The surface this antibody Fv covered on its target, a DUF1059 domain-containing protein, ran along a helix, across the following loop and onto the next helix. Glutamates and lysines there surrounded a hydrophobic patch of methionine, phenylalanine and isoleucine.

Target sequence: MSGGMCMVKTFTCRDVGEDCDWKGSHETEEGLMELIFEHAIKVHKENPAEYSPEVMAQIKGAFKEA

Starting design: VH: QVQLQESGPGLVKPSETLSLTCTVSGGSIGSGLNLWGWIRQPPGKGLEWIGSIYLWITTTYNPSLKSRVTISVDTSKNQFSLKMNSMTAADTAVYYCARGDPSELEDPLALFSGLFNYWGQGTLVTVSS VL: QSALTQPPSVSGAPGQRVAISCTGSSAFSGPFSKFHWYQQLPRTAPKLLIYGDDKRPSGVPDRFSGSQSGTSASLVITGLQPEDEADYFCQSSEGMFSPIVFGTGTKVTVL

Predicted complex (target, then binder):
């Protein structure tokens, strides 16, 4: 069980249409969302506070479990 | 413009459940990524955050209240609600609903530090036998 | 249980400068731990006064200013006026989706 002790949530930038290899992971959806927003601000120069409901649904819909 | 109005009982008996509704007018709850929250203030005391929802992301609660609090949203009625179980005299307070709307802010990311720029007028809830 | 500690009261004469501290633990130092300030006039709802450490919403006079250093914030009122007599609360969070914490509150008295 050394590599699979809990259900980790993952997200890949490419899965939402970005030309970006970044991948985030976290134990919780909230933690993963924070990592995604930090990455989007720093790397993609985006403003997550202005995301539409459709963009938010796309992001959440791209979460996977490892 | 956007207005928030709390409604619900002003008197609740000990051990009973408080139900409050915040009605939003002049704008739609579902029109953007906003923060929707409940904050209370015992008479003569400070502000205590109860819980809030980033619509379409997550709901968070004050850890000291989490076991007895539920916040919900009804976008079709343009309302969000607070349910708090097992009320005691210590829960006597003015209850505020509030909204964080980043759309006209110079720094919209301030929303994610828990910003509330619109507040209802508050409703006093007294817990008494 | 994170806390934001403020002095219970400060006072000043009209025209003077007052400052209100808001002291947090090291947990209030992350990139998403911005400080907001609310003014609460007697028998009214709180009103956003300063957001994002140092930004003024439209309609807030420039005699109100905010600043942040480390895990602490400060609200300064210059040119103190009688209508500034109110309670002031700081507020922050330890992270983007962490619990929201209001400061203990400060009563400003205009002498």

All structures and binding outcomes here were computed, not measured. Binder residues carry H: or L: for the heavy or light chain, and target residues have no prefix. Numbering is sequential along each chain rather than by an antibody scheme. Each trial altered the best design so far, called the reference.

## Trial 1: H:Leu109 and L:Phe32

Against the starting design, the variant with H:p.Leu109Phe and L:p.Phe32Tyr lost on predicted affinity. H:Leu109 in CDR-H3 had rested on Ile41, and L:Phe32 in CDR-L1 on Glu34, Glu38 and Ile41. Enlarging both may have crowded the helix, but the variant could not be placed reliably, and neither change could be singled out.

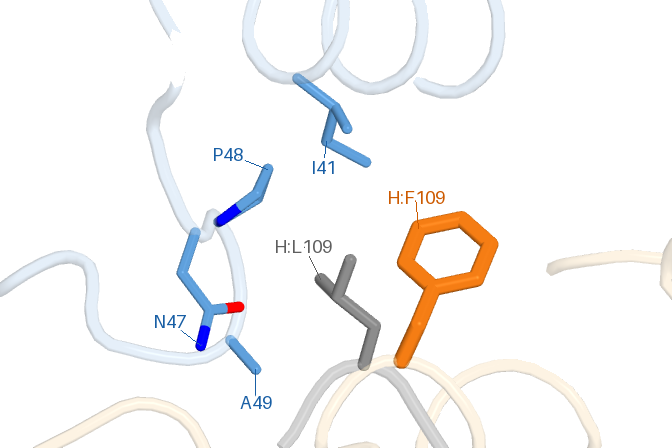
H:p.Leu109Phe, old side chain gray and new orange, with target residues Ile41, Asn47, Pro48 and Ala49 in blue. These views use one predicted model apiece and draw its polar contacts as dashes; only those that persist from model to model count as bonds in the text.

## Trial 2: L:Phe97

The L:p.Phe97Met variant was predicted to bind far less avidly than the reference. This CDR-L3 ring had lain against Glu30 and Met33, and with methionine no dependable binding arrangement emerged. Both side chains are hydrophobic, so the ring's flat, rigid shape probably mattered.

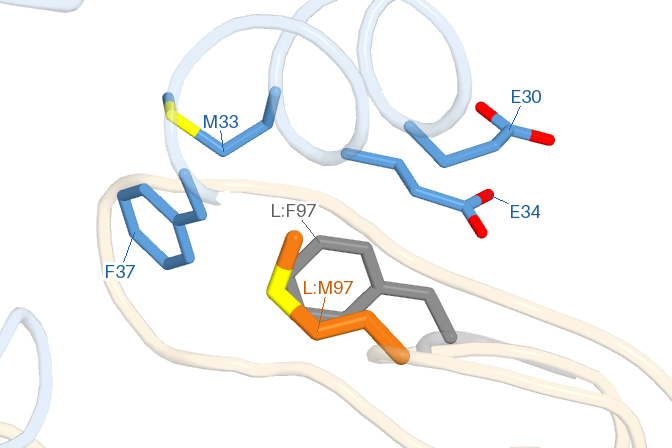
L:p.Phe97Met with target residues Glu30, Met33, Glu34 and Phe37.

## Trial 3: H:Ile57 and H:Leu111

Two changes were made, H:p.Ile57Phe and H:p.Leu111Met. Predicted binding improved, and both were carried forward.

In CDR-H2, H:Ile57 had contacted Phe37 and Met56 and made a backbone hydrogen bond to Lys60. Phenylalanine only grazed Lys60, and H:Trp56 lost its own backbone bond to that lysine. In CDR-H3, H:Leu111 had brushed Ala49, while methionine brushed Asn47 too. Nearby, H:Pro108 gained contact with Ile41. These contacts did not readily explain the gain.

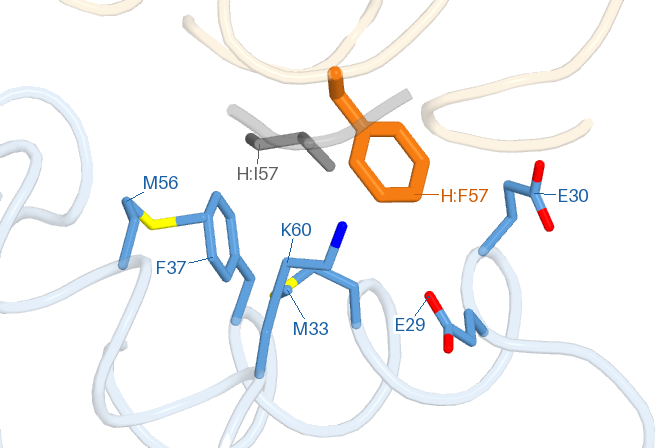
H:p.Ile57Phe with target residues Glu29, Glu30, Met33, Phe37, Met56 and Lys60.

## Trial 4: H:Pro108 and L:Pro31

Against the new reference, H:p.Pro108Tyr with L:p.Pro31Lys lost heavily on computed affinity. H:Pro108 had sat against Ile41 and L:Pro31 against Glu38, whereas the variant had no trustworthy placement. Lysine might seem suited to a nearby glutamate, but replacing two prolines with larger residues could have loosened the loops or crowded the helix.

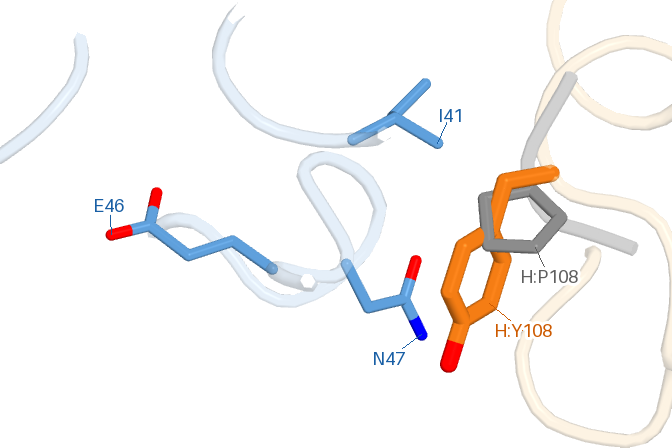
H:p.Pro108Tyr with target residues Ile41, Glu46 and Asn47.

## Trial 5: L:Met96

The L:p.Met96Tyr variant was expected to bind less avidly than the reference. Tyrosine preserved this CDR-L3 position's packing and backbone hydrogen bond with Glu34, but lost Phe37, as did L:Phe32. L:Pro31 also left Glu38, and H:Pro108 left Ile41. New heavy-chain contacts with Glu30, Pro48 and Ala49 apparently did not compensate. A flexible methionine may have fitted beside Phe37 better than a broad ring.

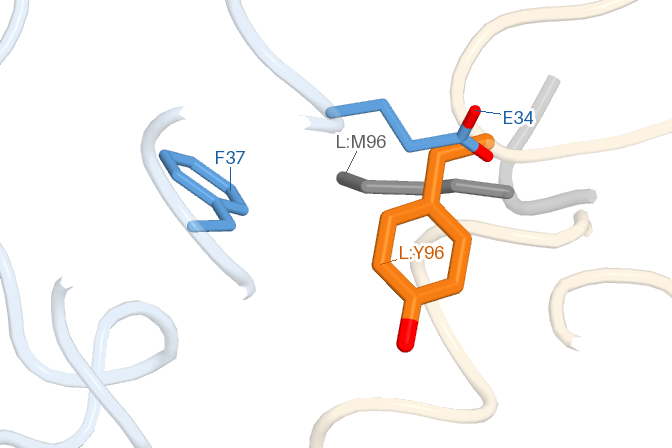
L:p.Met96Tyr with target residues Glu34 and Phe37.

## Trial 6: H:Phe57

The binder received H:p.Phe57Arg, and predicted binding declined sharply. Phenylalanine had only skimmed Lys60, yet arginine left the complex without a reliable structure. Despite the glutamates nearby, a positive charge may have been unwelcome beside Lys60, or the ring mattered more than its light contact suggested.

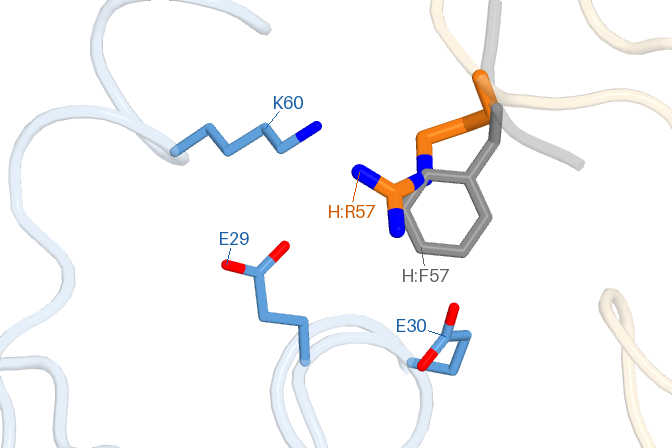
H:p.Phe57Arg with target residues Glu29, Glu30 and Lys60.

## Trial 7: L:Pro31 and L:Met96

The variant with L:p.Pro31Tyr and L:p.Met96Asn lost to the reference on modelled affinity. L:Tyr31 kept proline's contact with Glu38 and added Lys42. L:Asn96 retained the packing and backbone bond with Glu34 but gave up Phe37. Elsewhere, H:Thr58 gained a hydrogen bond to Glu30, and L:Phe97 reached Glu34. The loss of Phe37 echoed trial 5, although either change could have been responsible.

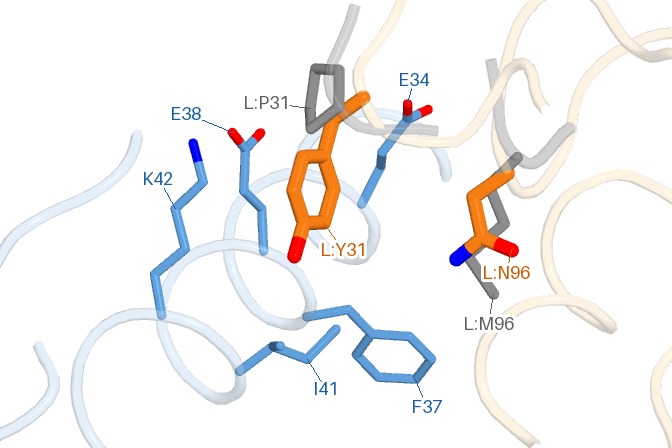
L:p.Met96Asn and L:p.Pro31Tyr with target residues Glu34, Phe37, Glu38, Ile41 and Lys42.

## Trial 8: H:Pro108

The H:p.Pro108Ala variant was predicted to bind about as well as the reference, which kept its proline. Alanine leaned on Ile41 as proline had, suggesting that a small nonpolar side chain was enough here.

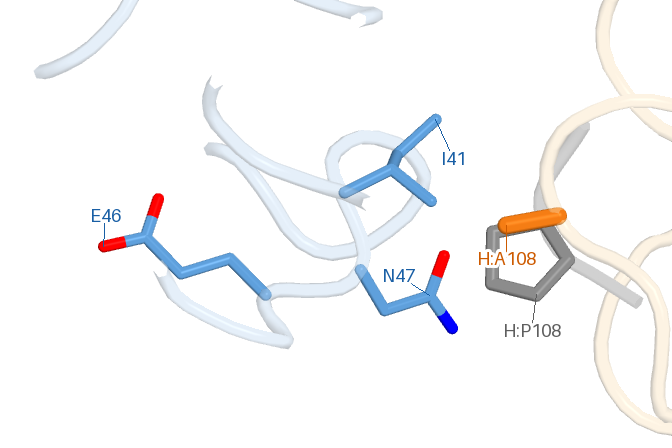
H:p.Pro108Ala with target residues Ile41, Glu46 and Asn47.

## Trial 9: H:Leu109

This time H:p.Leu109Phe was made alone. Computed binding improved, and the variant became the reference. Where leucine had met only Ile41, phenylalanine spanned Glu38, Ile41 and Lys42, plausibly lying along the hydrocarbon stems of the charged residues. That cast suspicion on L:p.Phe32Tyr in trial 1, though the background had also changed since then.

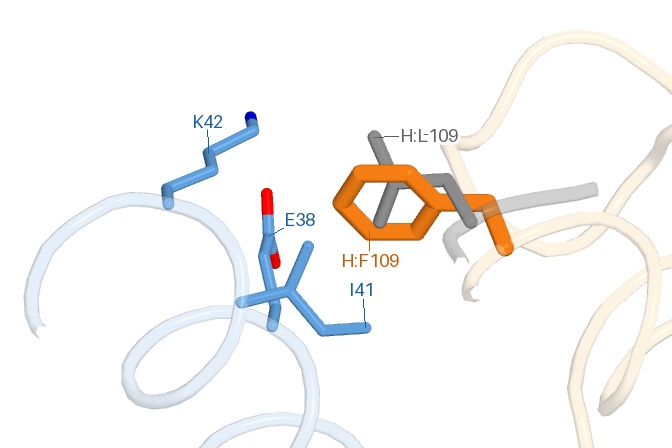
H:p.Leu109Phe with target residues Glu38, Ile41 and Lys42.

## Trial 10: H:Phe112

Against that reference, H:p.Phe112Tyr lost on predicted affinity. The CDR-H3 ring still touched Phe37, Pro48 and Ala49, and now formed hydrogen bonds to the backbone of the latter two. H:Thr58 bonded to Glu30 and H:Met111 settled against Asn47, while H:Leu33 left Ala49. Burying a hydroxyl strips away its water, and the new bonds may not have repaid that cost.

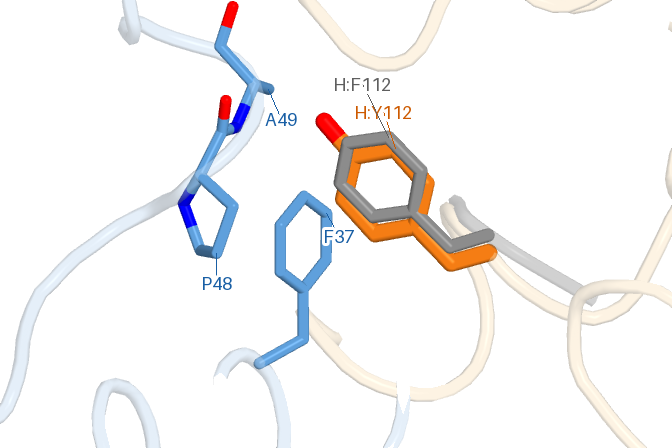
H:p.Phe112Tyr with target residues Phe37, Pro48 and Ala49.

## Trial 11: H:Met111 and L:Met96

The variant with H:p.Met111Leu and L:p.Met96Lys was expected to bind far less avidly than the reference, and its position on the target was uncertain. H:Met111 had merely brushed Asn47 and Ala49, while L:Met96 had engaged Glu34 and Phe37. A charge beside hydrophobic Phe37 was a plausible cause, but it was not tested alone.

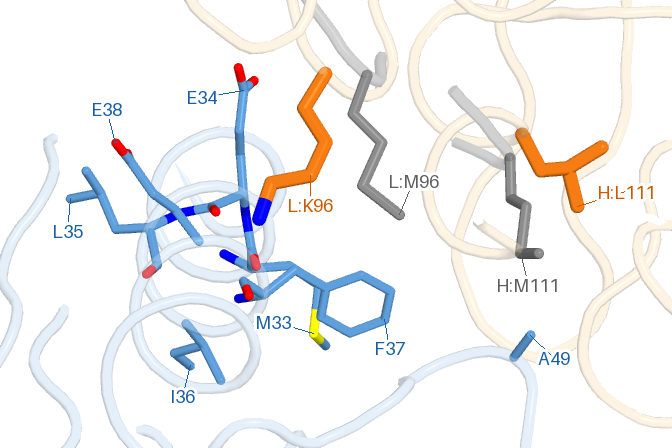
L:p.Met96Lys and H:p.Met111Leu laid onto the earlier design's pose, with target residues including Glu34, Phe37 and Ala49.

## Trial 12: L:Pro31

The change L:p.Pro31Tyr was made by itself, and modelled binding declined. Tyrosine extended proline's contact with Glu38 to Ile41 and Lys42. However, H:Phe109 traded Glu38 and Lys42 for Asn47 and Pro48, and H:Pro108 lost Ile41. The tyrosine seemed to compete with CDR-H3 for the same stretch of helix.

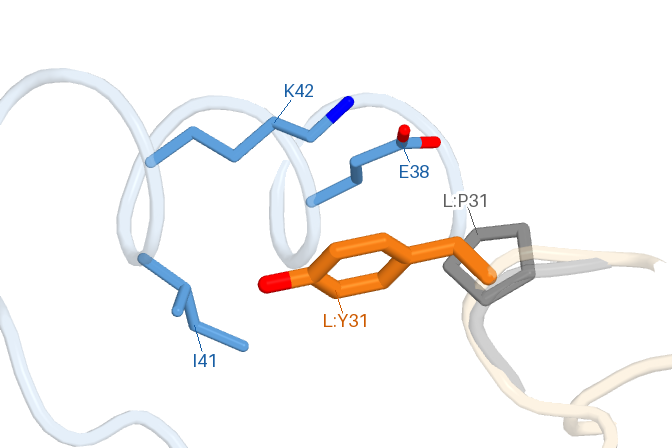
L:p.Pro31Tyr with target residues Glu38, Ile41 and Lys42.

## Trial 13: H:Phe57 and H:Phe112

Against the reference, H:p.Phe57Tyr with H:p.Phe112Asn lost on computed affinity. H:Phe57 by now lay against Glu29, Glu30, Met33 and Lys60, whereas tyrosine met Met33 and Met56. H:Asn112 made no lasting contact, giving up Phe37, Pro48 and Ala49. H:Leu33 gained a backbone bond with Ala49, and L:Phe97 reached Glu34 and Phe37, but these gains probably could not offset the packing lost by the more polar pair.

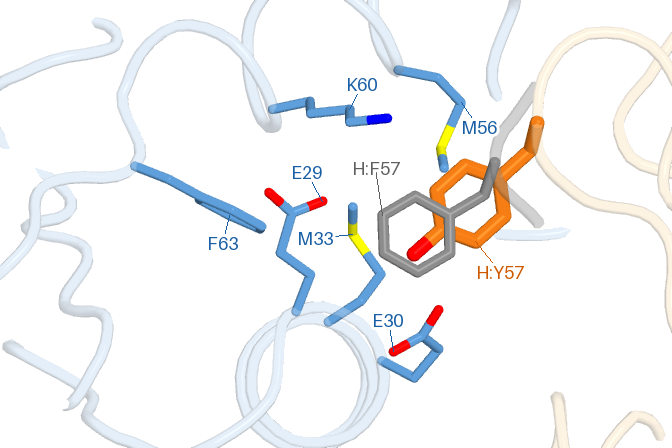
H:p.Phe57Tyr with target residues Glu29, Glu30, Met33, Met56, Lys60 and Phe63.

## Trial 14: H:Leu55 and H:Met111

The variant with H:p.Leu55Pro and H:p.Met111Leu was predicted to bind far less avidly than the reference. Neither H:Leu55 nor its replacement consistently touched the target, and H:Leu111 lacked methionine's faint contacts with Asn47 and Ala49. H:Phe57 lost Glu30 and Lys60, and H:Leu33 lost Ala49. Proline may have distorted CDR-H2, although H:p.Met111Leu had also accompanied the steep fall in trial 11.

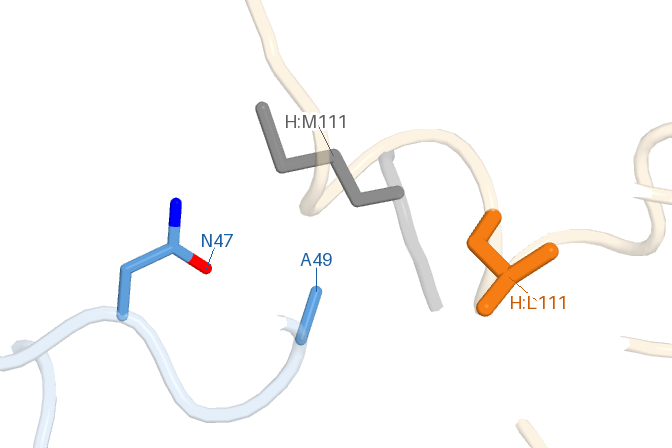
H:p.Met111Leu with target residues Asn47 and Ala49.

## Trial 15: H:Gly32 and H:Phe112

The binder received H:p.Gly32Ser and H:p.Phe112Leu. Predicted binding improved, and both were kept.

In CDR-H1, serine lightly touched Tyr51 and Pro53, where glycine had made no stable contact. H:Leu112 held Pro48 and Ala49 but released Phe37. H:Leu33 exchanged its Ala49 contact for a backbone-to-backbone hydrogen bond with Tyr51, H:Met111 settled onto Ala49, and H:Thr58 bonded to Glu30. Together, the changes may have let the heavy chain reseat against the target's loop.

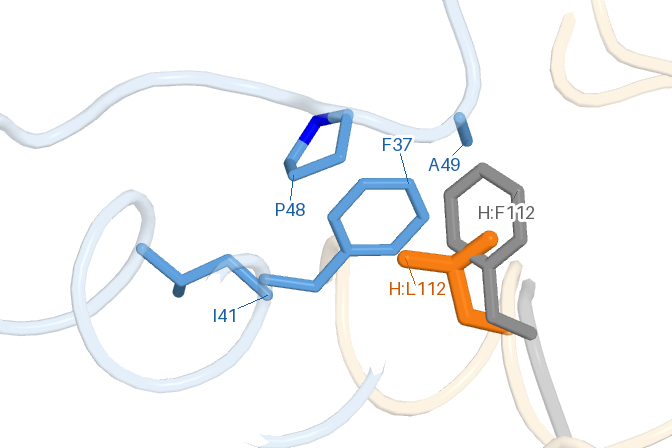
H:p.Phe112Leu with target residues Phe37, Ile41, Pro48 and Ala49.

## The resulting design

The overall best carried H:p.Gly32Ser, H:p.Ile57Phe, H:p.Leu109Phe, H:p.Leu111Met and H:p.Phe112Leu, with the light chain unchanged. It was predicted to bind far better than the start, with moderate confidence in the modelled interface.

Final design: VH: QVQLQESGPGLVKPSETLSLTCTVSGGSIGSSLNLWGWIRQPPGKGLEWIGSIYLWFTTTYNPSLKSRVTISVDTSKNQFSLKMNSMTAADTAVYYCARGDPSELEDPFAMLSGLFNYWGQGTLVTVSS VL: QSALTQPPSVSGAPGQRVAISCTGSSAFSGPFSKFHWYQQLPRTAPKLLIYGDDKRPSGVPDRFSGSQSGTSASLVITGLQPEDEADYFCQSSEGMFSPIVFGTGTKVTVL

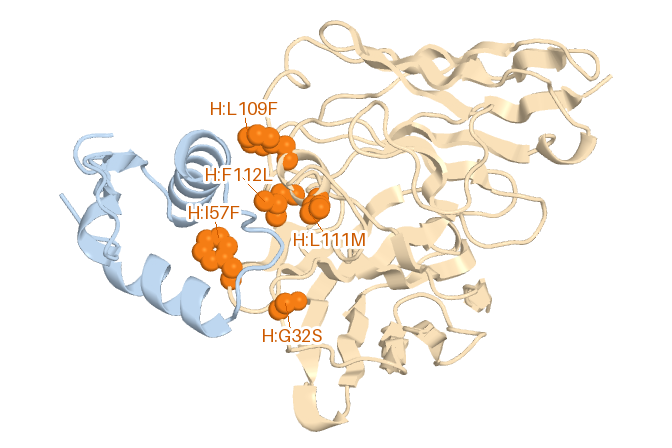
The whole final complex, target pale blue and binder pale orange, with side chains that differ from the start as orange spheres.

## What this target wanted

The predictions favored hydrophobic side chains along the glutamate-rich helix. H:Phe57 and L:Phe97 covered the Glu30 and Met33 end, L:Phe32 and flexible L:Met96 covered Glu34 and Phe37, and H:Phe109, the only improvement isolated as a single change, covered Glu38, Ile41 and Lys42. Compact neighbors suited these rings: proline at L:31, and proline or alanine at H:108. At the target's loop, the favored combination placed nonpolar H:Met111 and H:Leu112 against Ala49, with H:Ser32 beside the backbone bond from H:Leu33 to Tyr51.

The predictions argued against arginine at H:57, methionine at L:97, and tyrosine at L:31, L:96 or H:112, even where it added contacts or hydrogen bonds. Proline at H:55 and asparagine or lysine at L:96 also looked worth avoiding, though that evidence came only from paired changes.